Designing a helical minibinder against uteroglobin

Uteroglobin, a small secreted protein, here from Laurasiatheria, presents a helical site where leucine, isoleucine, methionine and phenylalanine side chains lie alongside a few charged groups. The chemical problem is to cover this uneven, oily surface while leaving charges either paired or in contact with water.

The target sequence is: MKPAIAFALVSLALCCSPASAEICSSFLDVVKTLIVGTPSSFETAVDVFSPDADMKVATNGLKKLLDSIPENKKDSIMRLMEKIIKSPQCA

The starting binder, 69 residues long with two helices facing the site, is: SSDSEDEDKAVKKLKKKLKKFVVKALKDEKPELKKILDDDKLSDKLMDKLEKFFPKLLEKIVDEVAKRG

Computed backbone of the complex, before any changes:
Amino acid sequence: MKPAIAFALVSLALCCSPASAEICSSFLDVVKTLIVGTPSSFETAVDVFSPDADMKVATNGLKKLLDSIPENKKDSIMRLMEKIIKSPQCA
Amino acid sequence: SSDSEDEDKAVKKLKKKLKKFVVKALKDEKPELKKILDDDKLSDKLMDKLEKFFPKLLEKIVDEVAKRG
Repeated sequence: MKPAIAFALVSLALCCSPASAEICSSFLDVVKTLIVGTPSSFETAVDVFSPDADMKVATNGLKKLLDSIPENKKDSIMRLMEKIIKSPQCA
Repeated sequence: SSDSEDEDKAVKKLKKKLKKFVVKALKDEKPELKKILDDDKLSDKLMDKLEKFFPKLLEKIVDEVAKRG
């Protein structure tokens, strides 16, 4: 029992569990709508996760900031976000 | 019984781990963001908003996934 539990906990800490992979995939999907989506599609994507009032305000402000970035730089931003999100913690 | 308390503790630990991870990853990649944007003021403003928004978003996603399990 103890060795099996210890190995399970270490495995979860070092690589993706099924739950962790689902969390990271959902997170990446929302971040993609931030970068390339419309304001309404981003708001809808966030709404799936029951945002509080402060989070809804932040959603609007963040989308406005992202939309102010020149289109030719958004591909590089997308790749950077994928690098962050697809790290070993989420692979 | 105590089974729900153990799951709640595991969920809180997962949230803390993922929030720490994403904040550290954002800070580590800030120089690359500055290079992409070539605008320190915009980069600082964007990074500040991401460091606040991403942990909150991850917390809500963990809660939704845990509700399904």

All structures and binding effects described here are computed, and none has been measured. Each mutant is made from the working design, the best so far, and compared with it. Substitutions are carried forward only where stated.

1. The mutant L33E, L57I, I61R is predicted to be severely deleterious. In the starting binder, Leu33 touches target Leu80, while Leu57 and Ile61 share target Phe27. No reliable binding pose emerges for the mutant, so its contacts are unknown. A plausible cause is the cost of stripping water from two new charges at hydrophobic positions.

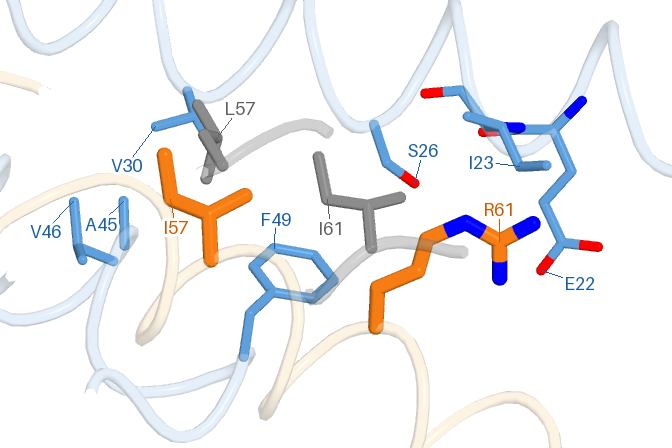
I61R and L57I, overlaid on the earlier pose, with old side chains gray, new ones orange and target residues, including Ile23, Val30 and Phe49, blue. These views use one predicted model apiece and draw its polar contacts as dashes; the text follows the consensus of the predictions, so the two can differ.

2. With F21E, E29N and L58I, predicted binding is essentially unchanged. Binder Asn29 replaces a salt bridge to target Lys83 with a hydrogen bond, and Ile58 still meets target Phe27. Binder Glu21 keeps target Gln89 but loses Ser87. Most interactions survive in some form, which may explain the tolerance.

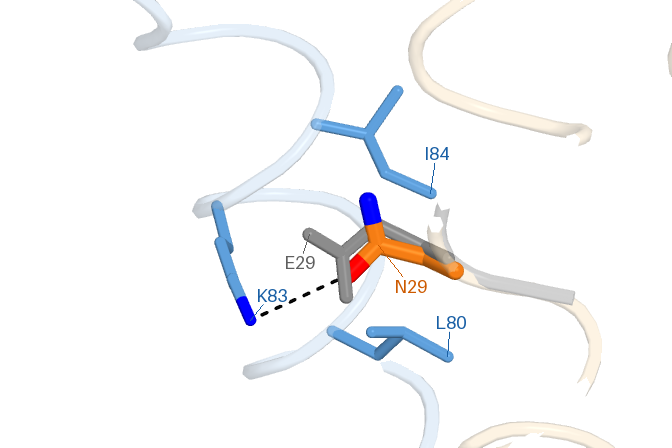
E29N beside target Leu80, Lys83 and Ile84.

3. Combining L26W, L46I and L50W is predicted to be harmful. Both tryptophans extend their positions' contacts, each reaching target Met81, while binder Ile46 keeps target Leu65 but loses Leu66. The added bulk may fit awkwardly, or isoleucine's branch near the backbone may suit position 46 poorly.

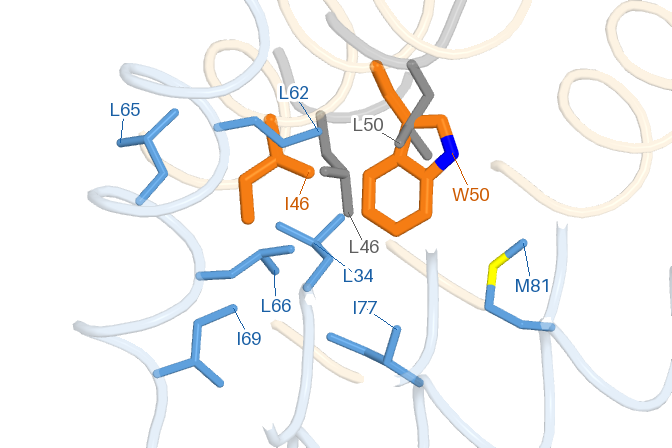
L50W and L46I among target Leu62, Leu65, Leu66 and Met81.

4. The L46V, F54Y, R68I mutant underperforms badly in silico. It has no dependable pose, leaving only the old contacts as clues. Valine shortens the side chain facing target Leu65 and Leu66, and tyrosine brings a hydroxyl toward the nonpolar target residues Phe27, Val31 and Met81. Isoleucine cannot replace binder Arg68's salt bridge to target Glu22. Any of these could contribute.

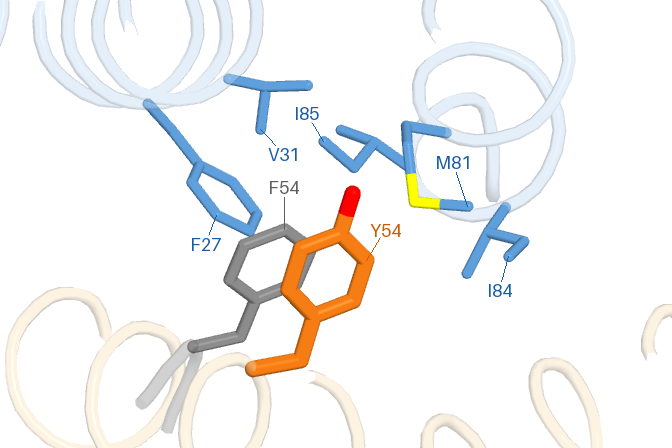
F54Y near target Phe27, Val31 and Met81.

5. Predicted binding is sharply reduced by F53E, F54L and L58V. Binder Phe53 spans target Phe42, Met55, Thr59 and Leu62, whereas glutamate reaches only Ala58. Binder Leu54 keeps target Phe27, as does binder Val58, but gives up target Val31 and Met81. Removing two neighboring rings probably hollows out the center of the interface.

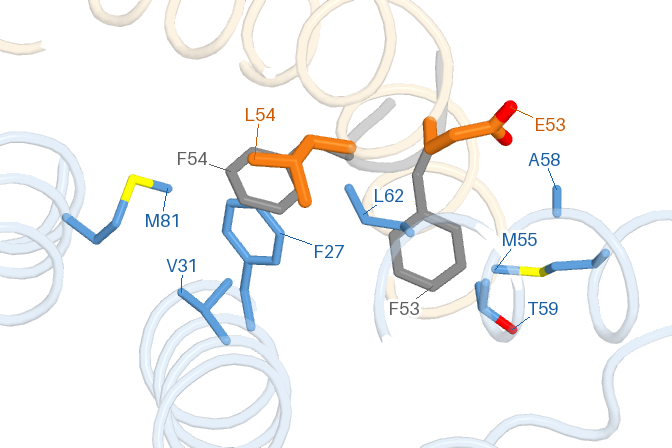
F53E and F54L with target Phe27, Met55, Ala58 and Leu62.

6. A design carrying L14K, F21R and E29D is expected to be a weaker binder. The pose shifts, and binder residue 29 leaves target Leu80, Lys83 and Ile84 for Pro3 and Ala4. Binder Lys14 and Arg21 find little to hold. Trading two hydrophobic residues for charges while shortening the acid may unseat the first helix.

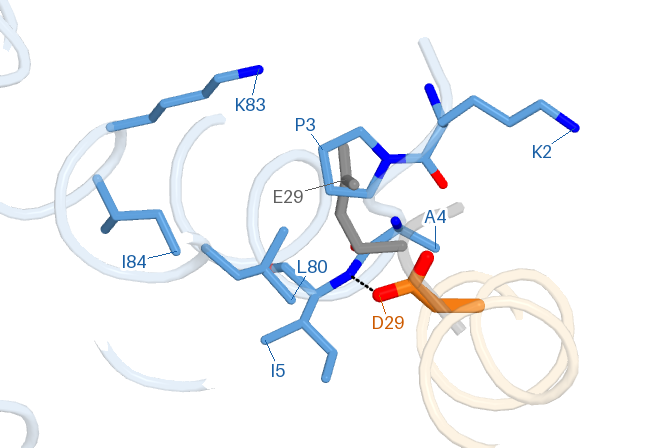
E29D with target Pro3, Ala4, Leu80, Lys83 and Ile84.

7. Together, L18M, F21L and L46F are predicted to be neutral. Binder Phe46 retains target Leu65 and Leu66 and adds Leu62, Ile69 and Ile77. Binder Met18 settles against target Ile23 and Gln89, while binder Leu21 loses target Ser87. Position 46 apparently has room for a ring, although the wider contact brings no net gain in this combination.

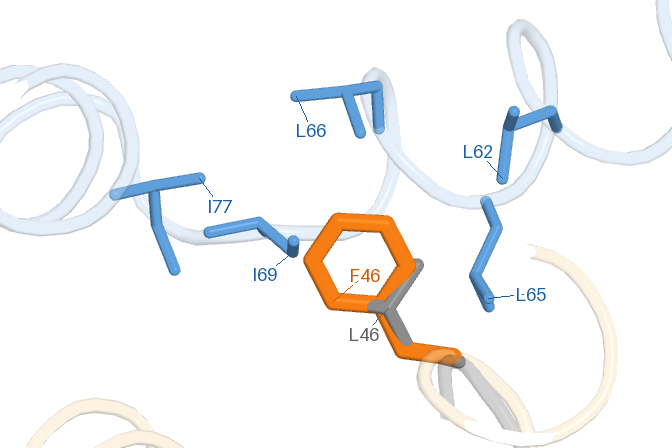
L46F among target Leu62, Leu65, Leu66, Ile69 and Ile77.

8. The set K45V, F54I, K56R is predicted to be deleterious. Binder Arg56 gains a salt bridge to target Asp52, but binder Val45 only grazes target Leu65, where lysine rested. Isoleucine at 54, like leucine earlier, loses target Val31 and Met81. The lost packing seems to outweigh the new charge pair.

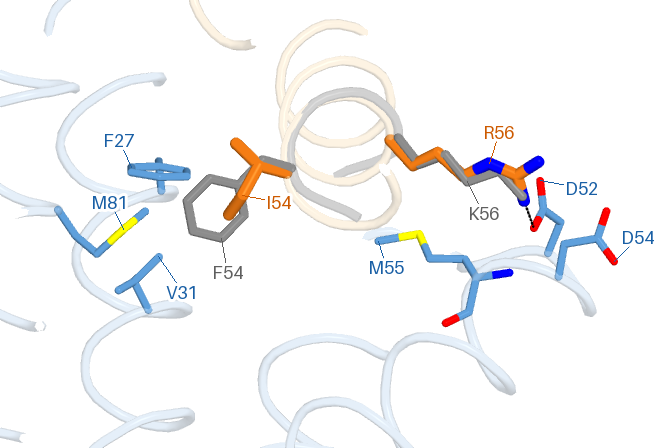
F54I and K56R with target Phe27, Val31, Asp52 and Met81.

9. With D6E, K17R and A25K, predicted binding is improved. The local contacts do not explain why: binder residue 6 still lacks a stable partner, Arg17 brushes target Cys15 instead of Gln89, and Lys25 meets target Ile84 as alanine did. Elsewhere, binder Leu14, Phe21 and Phe53 gain target Ile23, Cys90 and Ala58, respectively, so the benefit may be indirect. All three substitutions enter the working design.

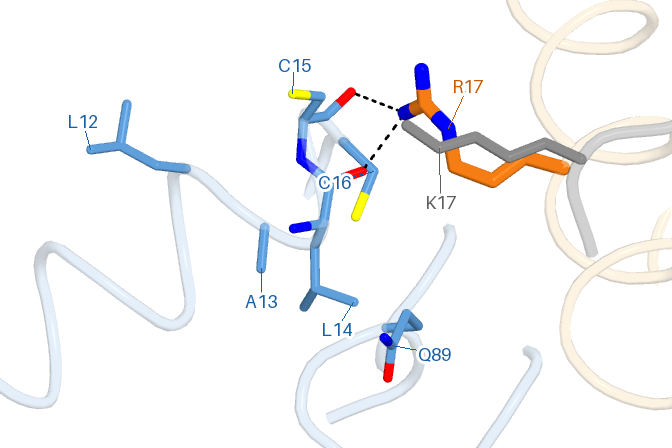
K17R near target Leu14, Cys15 and Gln89.

10. The L18F, E29N, G69Q mutant outperforms the working design in silico. Binder Phe18 extends beyond target Ile23 to Ser20 and Cys24, and binder Gln69 reaches target Leu14, where glycine had no lasting contact. Binder Asn29 again trades its salt bridge to target Lys83 for a hydrogen bond. Binder Glu7 and Ala10 also pick up target Phe7 and Ser11, so broader coverage of the target's N-terminal region may be responsible. All three substitutions are carried forward.

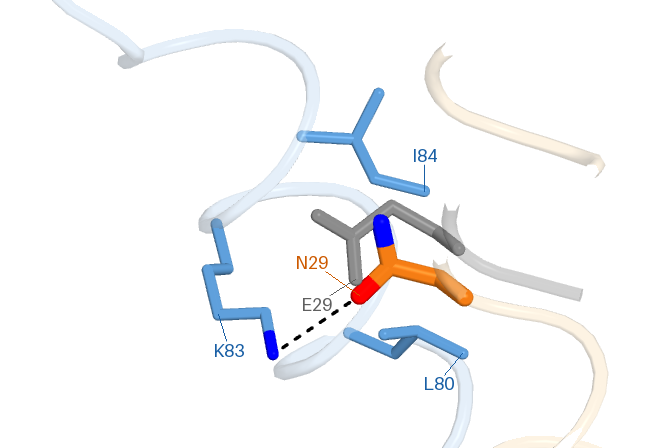
E29N against target Leu80, Lys83 and Ile84.

11. Introducing V11I, V22T and E64Y is predicted to be harmless. Binder Tyr64 adds target Val48 to the existing Phe49 contact, while threonine, similar in shape to valine, preserves the contact with target Phe27. Binder Ile11 merely skims target Leu14. Lost contacts with target Phe7, Ser11 and Cys90 may offset the gains.

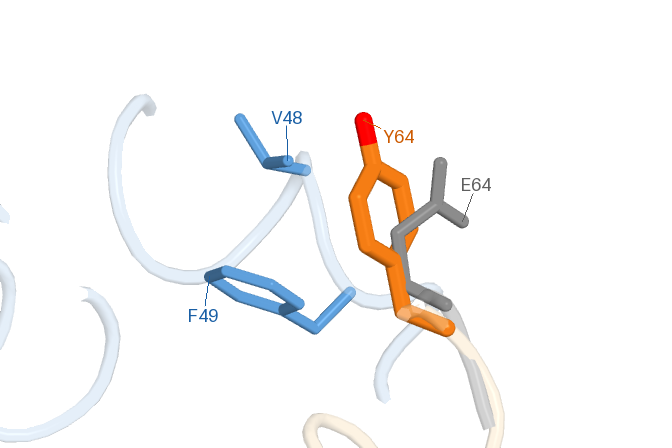
E64Y beside target Val48 and Phe49.

12. The substitutions K56V, L57M and I61W are expected to give a much weaker binder. Valine removes the salt bridge that binder Lys56 now makes with target Asp52. In a shifted pose, binder Met57 adds target Phe49, while binder Trp61 loses target Ser26 and Phe27 and gains Cys24. The indole may be too large for the space that isoleucine fills.

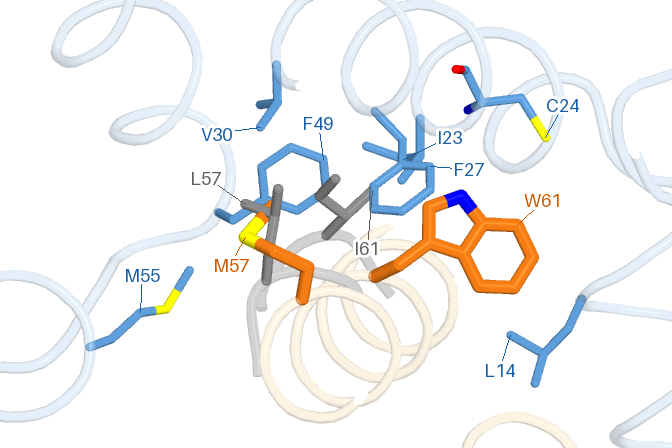
I61W and L57M with target Ile23, Cys24, Phe27 and Phe49.

13. Predicted binding is reduced with R17I, K60I and I61L. Binder Ile17 cannot make arginine's hydrogen bond to the backbone of target Cys15, and binder Leu61 loses target Ile23. Binder Ile60 retains target Phe49 and Met55. Even an isomer may fit position 61 less well, though the missing hydrogen bond could also be responsible.

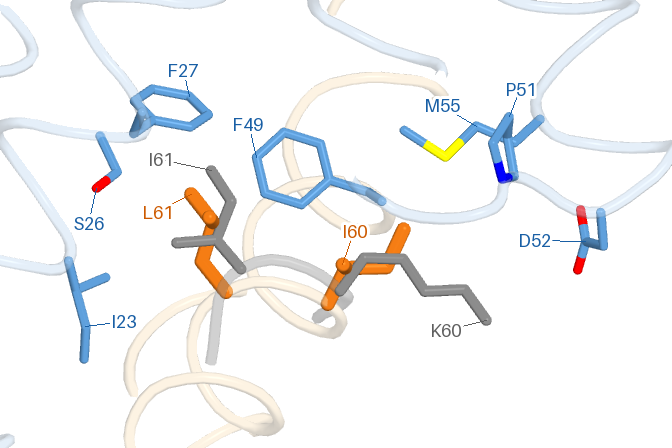
I61L and K60I near target Ile23, Phe27, Phe49 and Met55.

14. The combination F18L, E32Y, K49Q is predicted to be neutral. Binder Leu18 retreats to target Ile23 alone, Tyr32 loses target Leu80 and the Lys83 salt bridge, and Gln49 loses target Leu62. The contacts do not explain this tolerance, which cautions against crediting binder Phe18 alone for the gain in mutant 10.

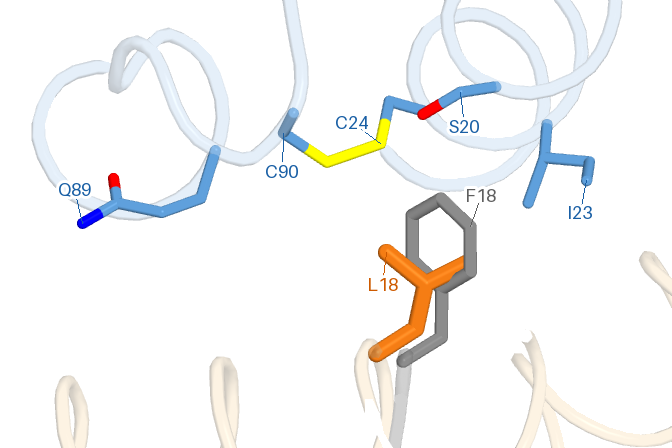
F18L beside target Ser20, Ile23 and Cys24.

15. The mutant K25F, K49L, I61R is predicted to be very harmful. Binder Arg61 forms a hydrogen bond with target Ser26 but leaves Ile23. Binder Phe25 gains target Met81 and Lys83, and Leu49 exchanges target Leu65 for Gly61. Because mutant 1 shares I61R, a charge against target Phe27 and Phe49 is the leading suspect, though neither mutant isolates it.

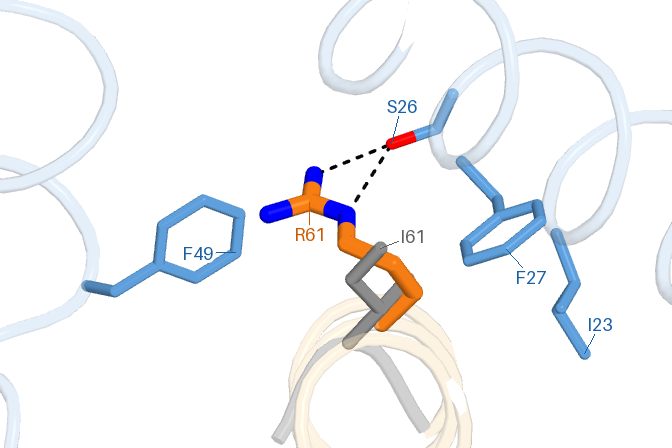
I61R among target Ile23, Ser26, Phe27 and Phe49.

16. With F18S, L46E and L57M, the design greatly underperforms in silico. The pose moves: binder Ser18 scarcely reaches target Ile23, Glu46 loses target Leu66, and Met57 leaves target Phe27 while gaining Val46 and Phe49. A carboxylate among leucines is probably costly, and flexible methionine may hold position 57 less precisely than leucine.

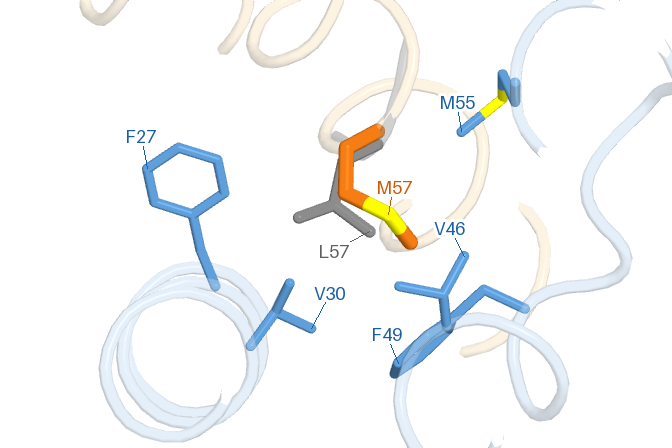
L57M with target Phe27, Val30, Val46, Phe49 and Met55.

17. After N29Q, L50M and A66L, predicted binding is about unchanged. Binder Gln29 stays on target Leu80 and Ile84 without the Lys83 hydrogen bond. Binder Met50 moves from target Leu62 to Met81, and binder Leu66 only brushes target Ala19. Exchanging one hydrophobic partner for another appears to cost little here.

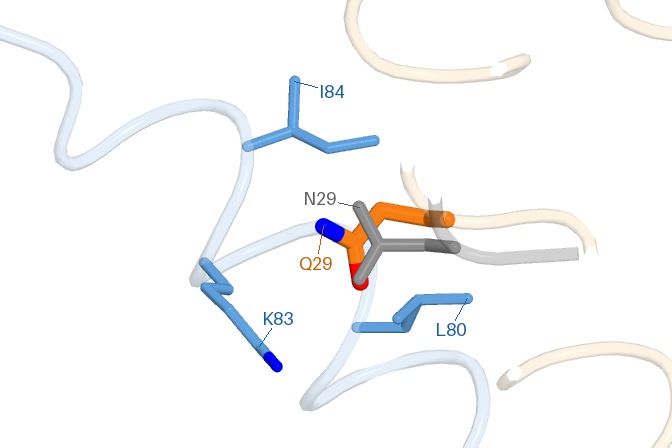
N29Q near target Leu80, Lys83 and Ile84.

The best design overall is mutant 10, which carries D6E, K17R, L18F, A25K, E29N and G69Q. It is predicted to bind better than the starting design, and its interface is modelled with confidence.

Its sequence is: SSDSEEEDKAVKKLKKRFKKFVVKKLKDNKPELKKILDDDKLSDKLMDKLEKFFPKLLEKIVDEVAKRQ

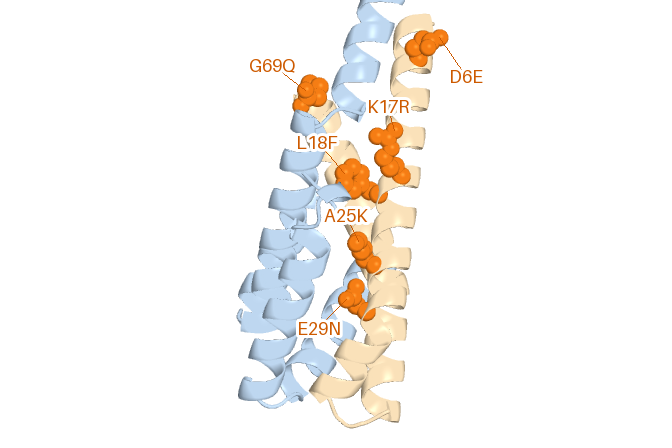
The whole final complex, with the target pale blue, the binder pale orange and side chains that differ from the start as orange spheres.

The predictions favor a closely fitted hydrophobic core on the binder's second helix. Phe53 lies against target Phe42, Met55 and Leu62, and Phe54 spans target Phe27, Val31 and Met81. Binder Leu57 and Ile61 supply branched aliphatic packing around target Phe27. Every mutant altering one of these four has reduced predicted binding, although each carries other substitutions too. Binder position 46 appears to need a hydrophobic side chain that reaches target Leu66, as leucine and phenylalanine do.

Around that core, the predictions favor two groups of binder residues: Glu6, Arg17 and Lys25, and Phe18, Asn29 and Gln69. No single member can take the credit. The edge near target Lys83 is more forgiving, accepting glutamate, asparagine or glutamine at binder position 29, so a salt bridge there seems optional. The predictions argue against charges at binder positions 46, 53 and 61, aliphatic residues or tyrosine at 54, and tryptophan at 61 or at 26 and 50 together. On this surface they favor matching side-chain shape and polarity over simply adding contact.